# Side-chain swaps in a minibinder against a Protochlamydia glyoxalase family protein

The target is a Glyoxalase/Bleomycin resistance protein/Dioxygenase family protein from Protochlamydia.

Target sequence: MFNSSMSHLILFVNNPEESAAFYAGLFGYQPVERSPTFVLFALPNGVMLGLWSKHTARPSVQVLGGGTEMCFAEESDDRVDALFHQWQDLGIPMTLAPVAMDGMSRTFVALDPDGHRIRIFCMEKEA

Starting binder: SRRAVERLIEKAARKYGKEFGLDEEDIKRVFRKIIRRVGVEAVEFILSIVLQDPAVFLDLMKKYQ

Predicted complex (target, then binder):
């Protein structure tokens, strides 16, 4: 039977050191391992985020980001907006500015250096 | 597990010791040092990547030698 408890997520990146600096800035902590070809972050929920050079990864990688999103929930609309402004001040590109959607009272989407999407959202609450 | 990571360390030491003409004990020492810093579970996964990608192996050897 398939174990659907995801343990690791790997992003294929052009420059793992550059991506490490980007994600360390976003997360506020350093990776547990760092090198020019591979970087590993331990996320608080136990998932490991790997950043693997597209130039050395096996099997070979033909495409990079844009087809997936990493989604992080926040507690309130105000925290979503605060994060948006912090990341905007850091010069992080956005593909969606803060907006309400059905089911999400506030959300935005940023891009990492390779176009991997990062969504910050707050779920709509009952009145 | 502890046993699984030790098997992977030995496999990497044999493979890359032969491939790059490196001392197997030096390779083991590096990866055991990494275990002390980041823990067994992280290194077990790192070693699975290392065994697929010699460039990652060489970069870690350079960093920790």
């Amino acid at each position: 039977m398939f174990n659907s408890s995801m343990s690791h997520l790997i992003l294929f990146v052009n420059n793992p050191e550059e991506s490490a600096a980007f994600y360390a800035g976003l997360f506020g902590y350093q990776p547990v391992e760092r090198s020019p070809t591979f970087v590993l972050f331990a996320l608080p929920n136990g998932v490991m985020l790997g950043l693997w050079s597209k130039h050395t990864a096996r099997p070979s990688v033909q495409v990079l980001g844009g087809g997936t999103e990493m989604c992080f929930a926040e507690e309130s609309d105000d925290r979503v907006d605060a994060l948006f402004h912090q990341w905007q001040d850091l010069g992080i590109p956005m593909t969606l500015a803060p907006v309400a959607m059905d089911g999400m009272s506030r959300t935005f989407v940023a891009l990492d250096p390779d176009g991997h999407r990062i969504r910050i959202f707050c779920m709509e609450k009952e009145a | 597990s502890r046993r699984a990571v030790e098997r992977l360390i030995e496999k990497a030491a044999r493979k890359y010791g032969k491939e790059f003409g490196l001392d197997e004990e030096d390779i083991k020492r590096v990866f055991r040092k990494i275990i002390r810093r980041v823990g067994v579970e992280a290194v077990e996964f790192i070693l699975s990547i290392v065994l697929q990608d010699p460039a990652v192996f060489l970069d870690l050897m350079k960093k920790y030698q």

All structures and binding outcomes here are computational estimates, and none has been measured.

1. As a result of F45H, I49P, Q52M and Y64W, much predicted affinity is lost relative to the starting binder, our first parent. In binder helix 3, F45 lies against the target's H8, I10 and L40, whereas the more polar histidine gives up I10 and picks up M48. P49 still meets the target's F38 and W52, but proline lacks a backbone NH and may strain the helix. M52 stays on target W52, and W64 keeps a hydrogen bond to target E33 but loses the tyrosine's packing. Any of these swaps could contribute.

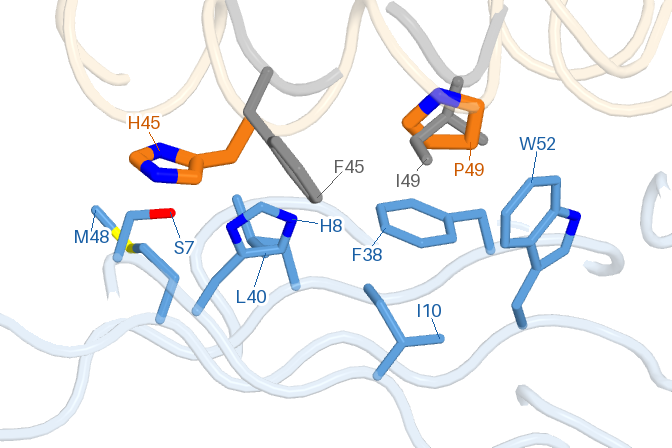
F45H and I49P near target H8, I10, F38, L40, M48 and W52, with old side chains in gray, new ones in orange and target residues in blue. Only one of the repeated predictions is pictured each time, with dashes for its possible hydrogen bonds; a bond that most other predictions lack is treated as absent in the text.

2. The likely effect of Q52L, D53F, P54A and L60H is that binding gets much weaker. The variant has no reliable placement on the target, so we can only reason from what it removes. In the parent, D53 sits in the loop before helix 4 and hydrogen-bonds to the target's W52 and T56, which a phenylalanine side chain cannot do. That is a plausible cause, although binder Q52 and L60 also have contacts at stake, with target W52 and E33 respectively.

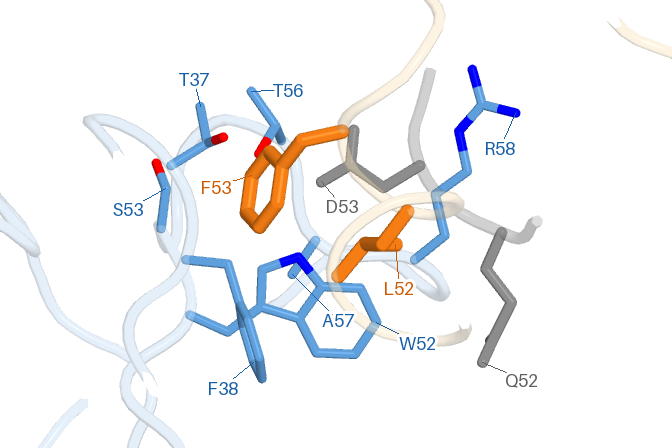
D53F and Q52L superimposed on the parent's pose, near target F38, W52, T56 and R58.

3. Together, I35Q and V56S are expected to weaken the complex. Binder position 35, in helix 2, makes no lasting contact as either residue. V56, in helix 4, rests on the target's T37 and F38, and serine trades that packing for a hydrogen bond to T37. The new bond seems not to repay the lost nonpolar contact, though I35Q could also act through the binder's own fold.

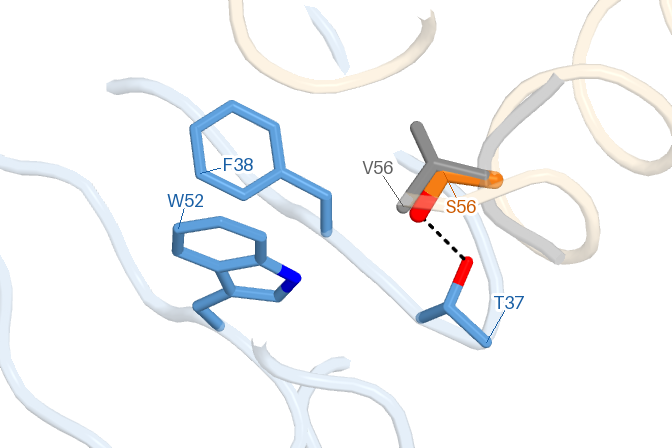
V56S beside target T37, F38 and W52.

4. With A55Y and Y64K, predicted binding deteriorates sharply versus the parent, and no convincing complex emerges. Both sites are in binder helix 4, where the small A55 fits against target T56 and Y64 both packs against and hydrogen-bonds to target E33. Tyrosine may be too bulky at 55, and lysine at 64, despite a charge that complements glutamate, may be a poor substitute for the ring.

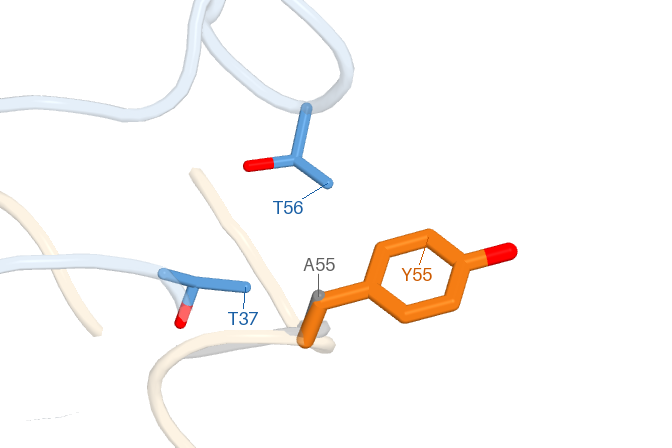
A55Y beside target T37 and T56.

5. The variant carrying I34N, D53I, L60R and Y64M loses a great deal of predicted affinity and cannot be placed with any certainty. Isoleucine cannot make the hydrogen bonds from binder D53 to target W52 and T56. The other swaps all change the surroundings of target E33, which the parent grazes with I34 and contacts with L60 and Y64. With both patches disturbed, we cannot say which matters more.

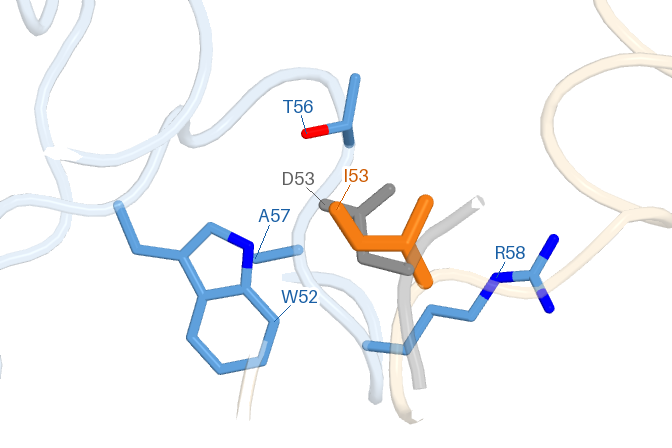
D53I superimposed on the parent's pose, near target W52, T56, A57 and R58.

6. As a result of V43A and F45M, predicted affinity is gained, and this variant becomes the parent. Both swaps lie in binder helix 3, where position 43 has no consistent contact before or after. M45 keeps the phenylalanine's contacts with target H8, I10 and L40 and also reaches F38 and M48. A flexible, nonpolar chain probably follows this largely hydrophobic stretch of strands better than a rigid ring does, although V43A may share the credit.

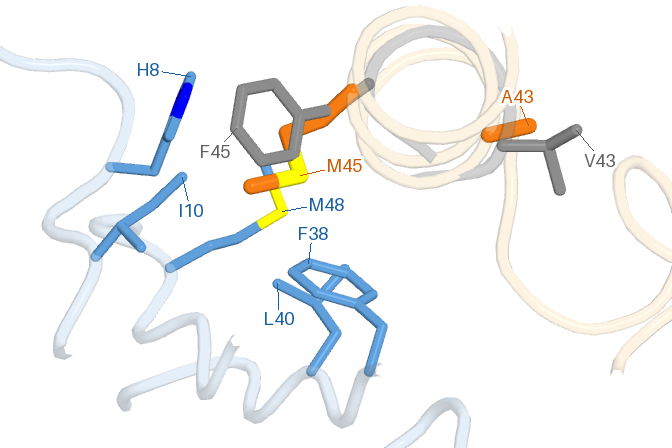
F45M and V43A with target H8, I10, F38, L40 and M48.

7. The likely effect of K11E, I35A and I49V is that binding gets stronger, and all three are carried forward. V49 is smaller than isoleucine but still sits on the target's aromatic F38 and W52. Binder positions 11, in helix 1, and 35 stay off the interface. Meanwhile the binder's unchanged R37 gains a salt bridge to target E33 and a hydrogen bond to the backbone of target V32. Helix 2 may settle a little differently, but no single swap can be tied to that.

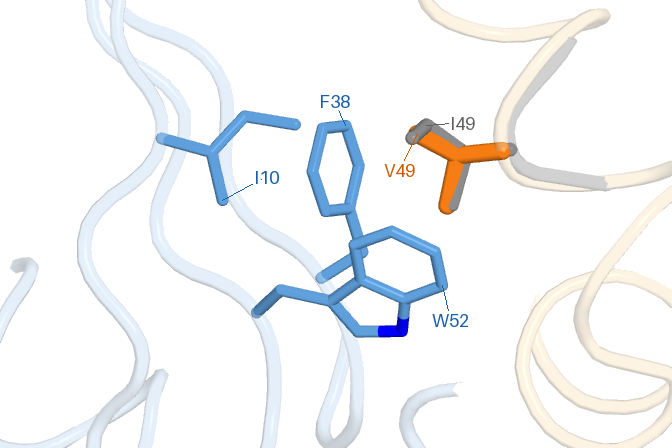
I49V with target I10, F38 and W52.

8. The pair A42I and M45Q is expected to weaken the complex. In binder helix 3, I42 turns the alanine's glancing contacts with target V32 and M48 into real packing. Q45 hydrogen-bonds to target H8 and touches M48, but lets go of the target's I10, F38 and L40. Glutamine is about as long as methionine, so I suspect the cost comes from putting a polar amide on a hydrophobic patch, though crowding by I42 is also possible.

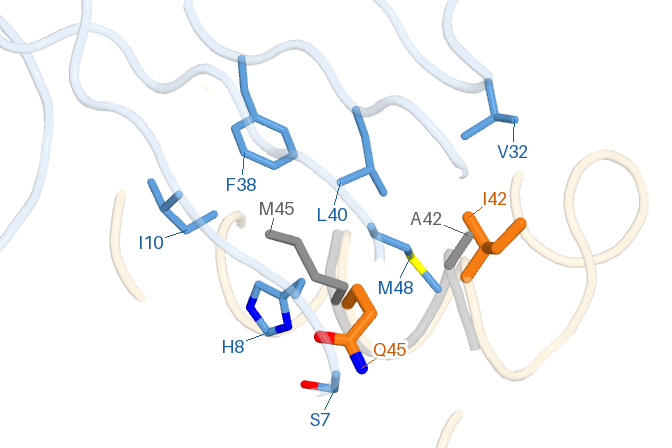
M45Q and A42I with target H8, I10, V32, F38, L40 and M48.

9. With E19M and S48N, predicted binding holds about steady, and the parent is kept. Binder position 19 is in helix 1 and position 48 in helix 3, and neither engages the target consistently with its old or new side chain. That fits the lack of a clear effect, even though one swap removes a charge.

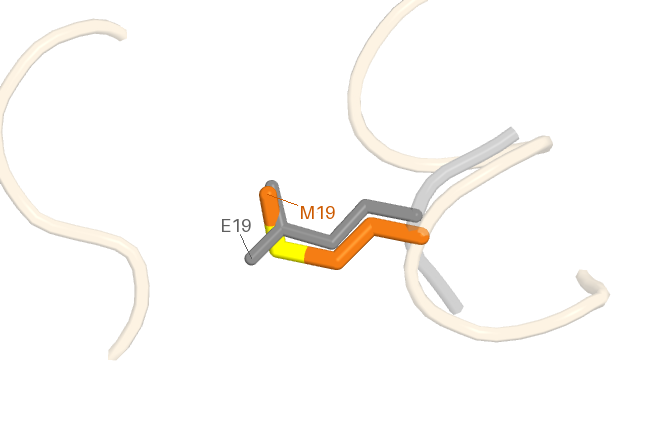
E19M, with no target residue near enough to be drawn.

10. The V49P, P54I and K63R variant loses much of its predicted affinity, and its position on the target is uncertain. In the parent, V49 covers target F38 and W52, while P54 now leans on target R58. Binder K63 forms a salt bridge with target E33 and a hydrogen bond to the backbone of target R34. Arginine at least preserves that charge. Proline at 49 is shared with variant 1, which makes a distorted helix 3 a reasonable suspect, though neither variant isolates it.

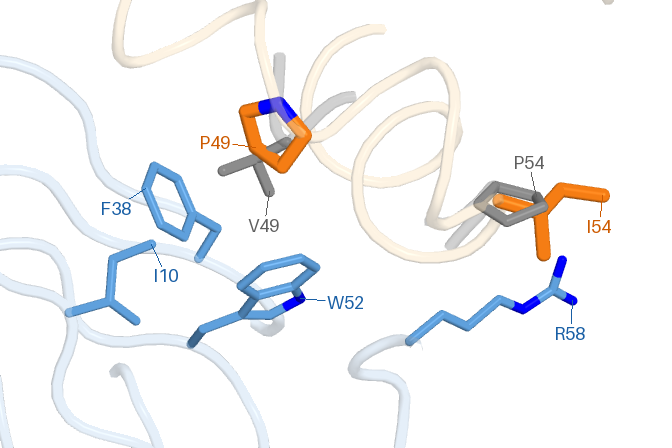
V49P and P54I superimposed on the parent's pose, near target I10, F38, W52 and R58.

11. As a result of M45H, P54F and V56Y, modelled affinity drops steeply. H45 hydrogen-bonds to target H8 and touches the target's S7, L40 and M48, but leaves I10 and F38, much as glutamine does. In binder helix 4, F54 only brushes target R58, while Y56 keeps target T37 and F38 and extends to S35. Added contacts evidently need not help, and the retreat from target I10 is again a possible explanation.

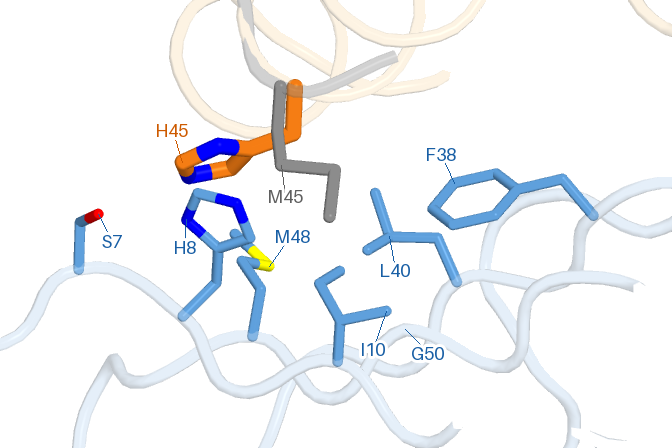
M45H with target S7, H8, I10, F38, L40 and M48.

12. The likely effect of M45F, A55G and V56A is that binding gets far weaker. The restored F45 touches the same target residues as the parent's methionine, so its contacts do not explain the drop. The clearer change is in binder helix 4. G55 loses target T56 and only skims T37, and A56 no longer packs against target T37 and F38, making just a backbone hydrogen bond to T37. Trimming these side chains probably leaves the interface underfilled, and glycine may also loosen the helix.

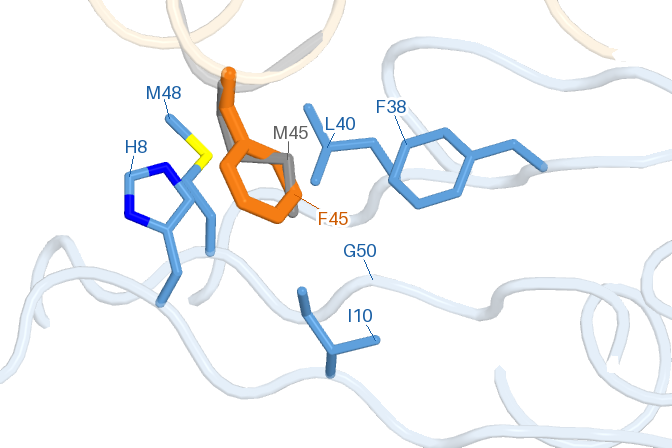
M45F with target H8, I10, F38, L40 and M48.

13. Taken together, R37H, E41M, D53M and D59S are expected to weaken the complex greatly, and no dependable binding mode appears. Binder E41 only grazes target M48, but the other three residues make polar links. In the parent, R37 holds target V32 and E33, D53 holds target W52 and T56, and D59 in helix 4 lies against target P36 while hydrogen-bonding to the backbone and side chain of T37. Replacing all three at once plausibly removes much of what orients the binder.

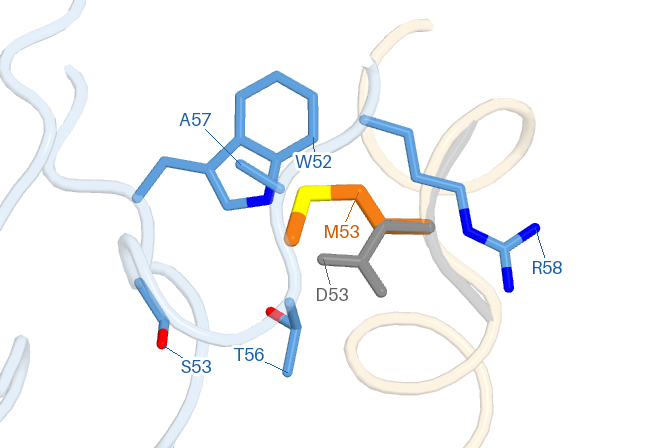
D53M superimposed on the parent's pose, near target W52, T56, A57 and R58.

14. With I34L, R37K, M45R and Y64I, predicted binding deteriorates severely, leaving no trustworthy geometry to inspect. The swaps at binder positions 34 and 37 are chemically mild. R45, however, would bring a charge onto the target's I10, F38 and L40, and I64 has no hydroxyl to offer target E33. Those two are the likelier causes, on chemical grounds.

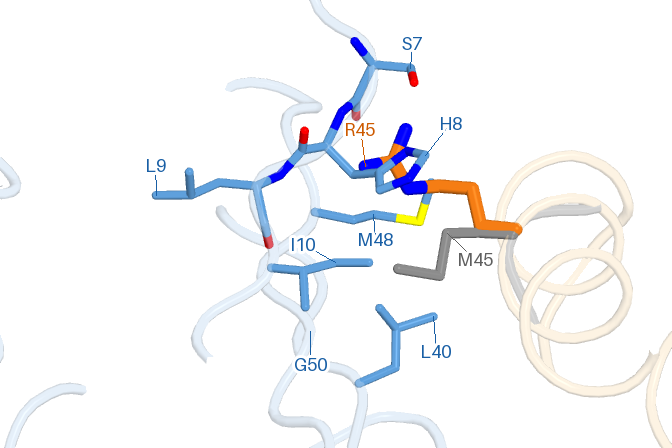
M45R superimposed on the parent's pose, near target H8, I10, L40 and M48.

15. The A35K, D53E and D59E variant loses predicted affinity by a wide margin and has no well-defined position on the target. Both acidic residues keep their charge and grow by only a methylene group. This suggests that the hydrogen bonds from binder D53 to target W52 and T56, or from binder D59 to target T37, depend on aspartate's short reach. Binder A35 is off the interface, but an indirect effect of lysine there cannot be excluded.

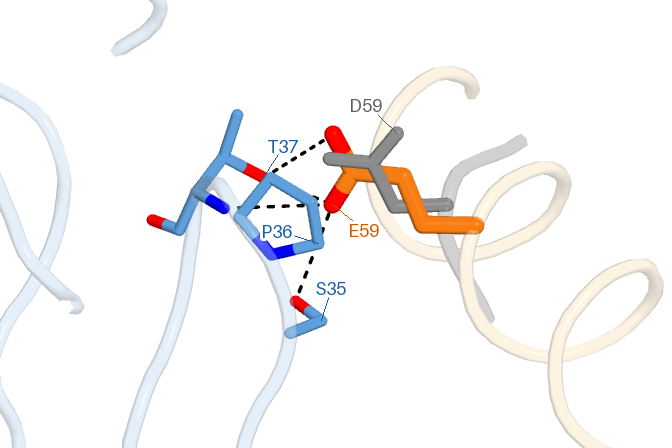
D59E beside target S35, P36 and T37.

16. As a result of A4V, I34H, E41S and S48N, predicted affinity is gained, and the variant replaces the parent. In binder helix 2, I34 only skims target E33, whereas H34 hydrogen-bonds to it, and a polar ring is a more natural neighbor for a carboxylate. Binder R37 loses its links to target V32 and E33, so these appear dispensable here. Binder position 41 stays marginal against target M48, and positions 4 and 48 make no regular contact. H34 is the most visible explanation, but it is not tested alone.

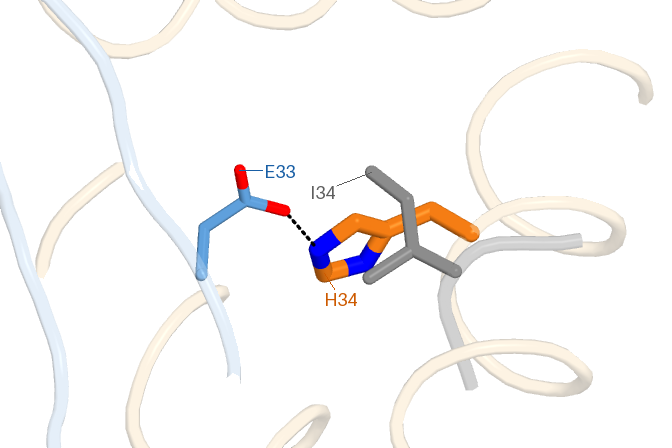
I34H beside target E33.

Variant 16 is the best design overall and is predicted to bind far better than the starting binder. It carries V43A and F45M from variant 6, K11E, I35A and I49V from variant 7, and its own A4V, I34H, E41S and S48N.

Final binder: SRRVVERLIEEAARKYGKEFGLDEEDIKRVFRKHARRVGVSAAEMILNVVLQDPAVFLDLMKKYQ

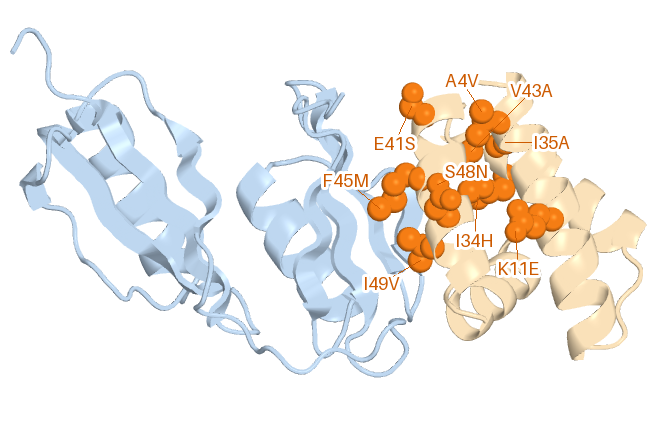
The whole final complex, with the target in pale blue, the binder in pale orange and the side chains that differ from the start as orange spheres.

Against this target, the predictions favor a nonpolar face on binder helix 3, laid across the target's strands. In the confidently modelled final interface, binder M45 covers target H8, I10, F38, L40 and M48, binder I46 meets target E33 and L40, and binder V49 rests on target F38 and W52, with binder Q52 also against that tryptophan. Position 45 appears to want a flexible hydrophobic chain, and position 49 a branched aliphatic one.

Along the neighboring target loops, they favor short aspartates at binder positions 53 and 59, the first bonding to target W52 and T56 and the second to target T37. Between them, binder A55 and V56 supply compact packing. Target E33 is best served by a mixed surround from the binder: hydrogen bonds from H34 and Y64, a salt bridge from K63 and packing from L60.

The predictions disfavor polar or charged residues at binder position 45, proline at 49, smaller side chains at 56, and replacement of A55, D53, D59, L60 or Y64, including glutamate for the aspartates. Because every variant combines swaps, these preferences are inferences, firmest where the same pattern recurs, as it does at positions 45 and 53.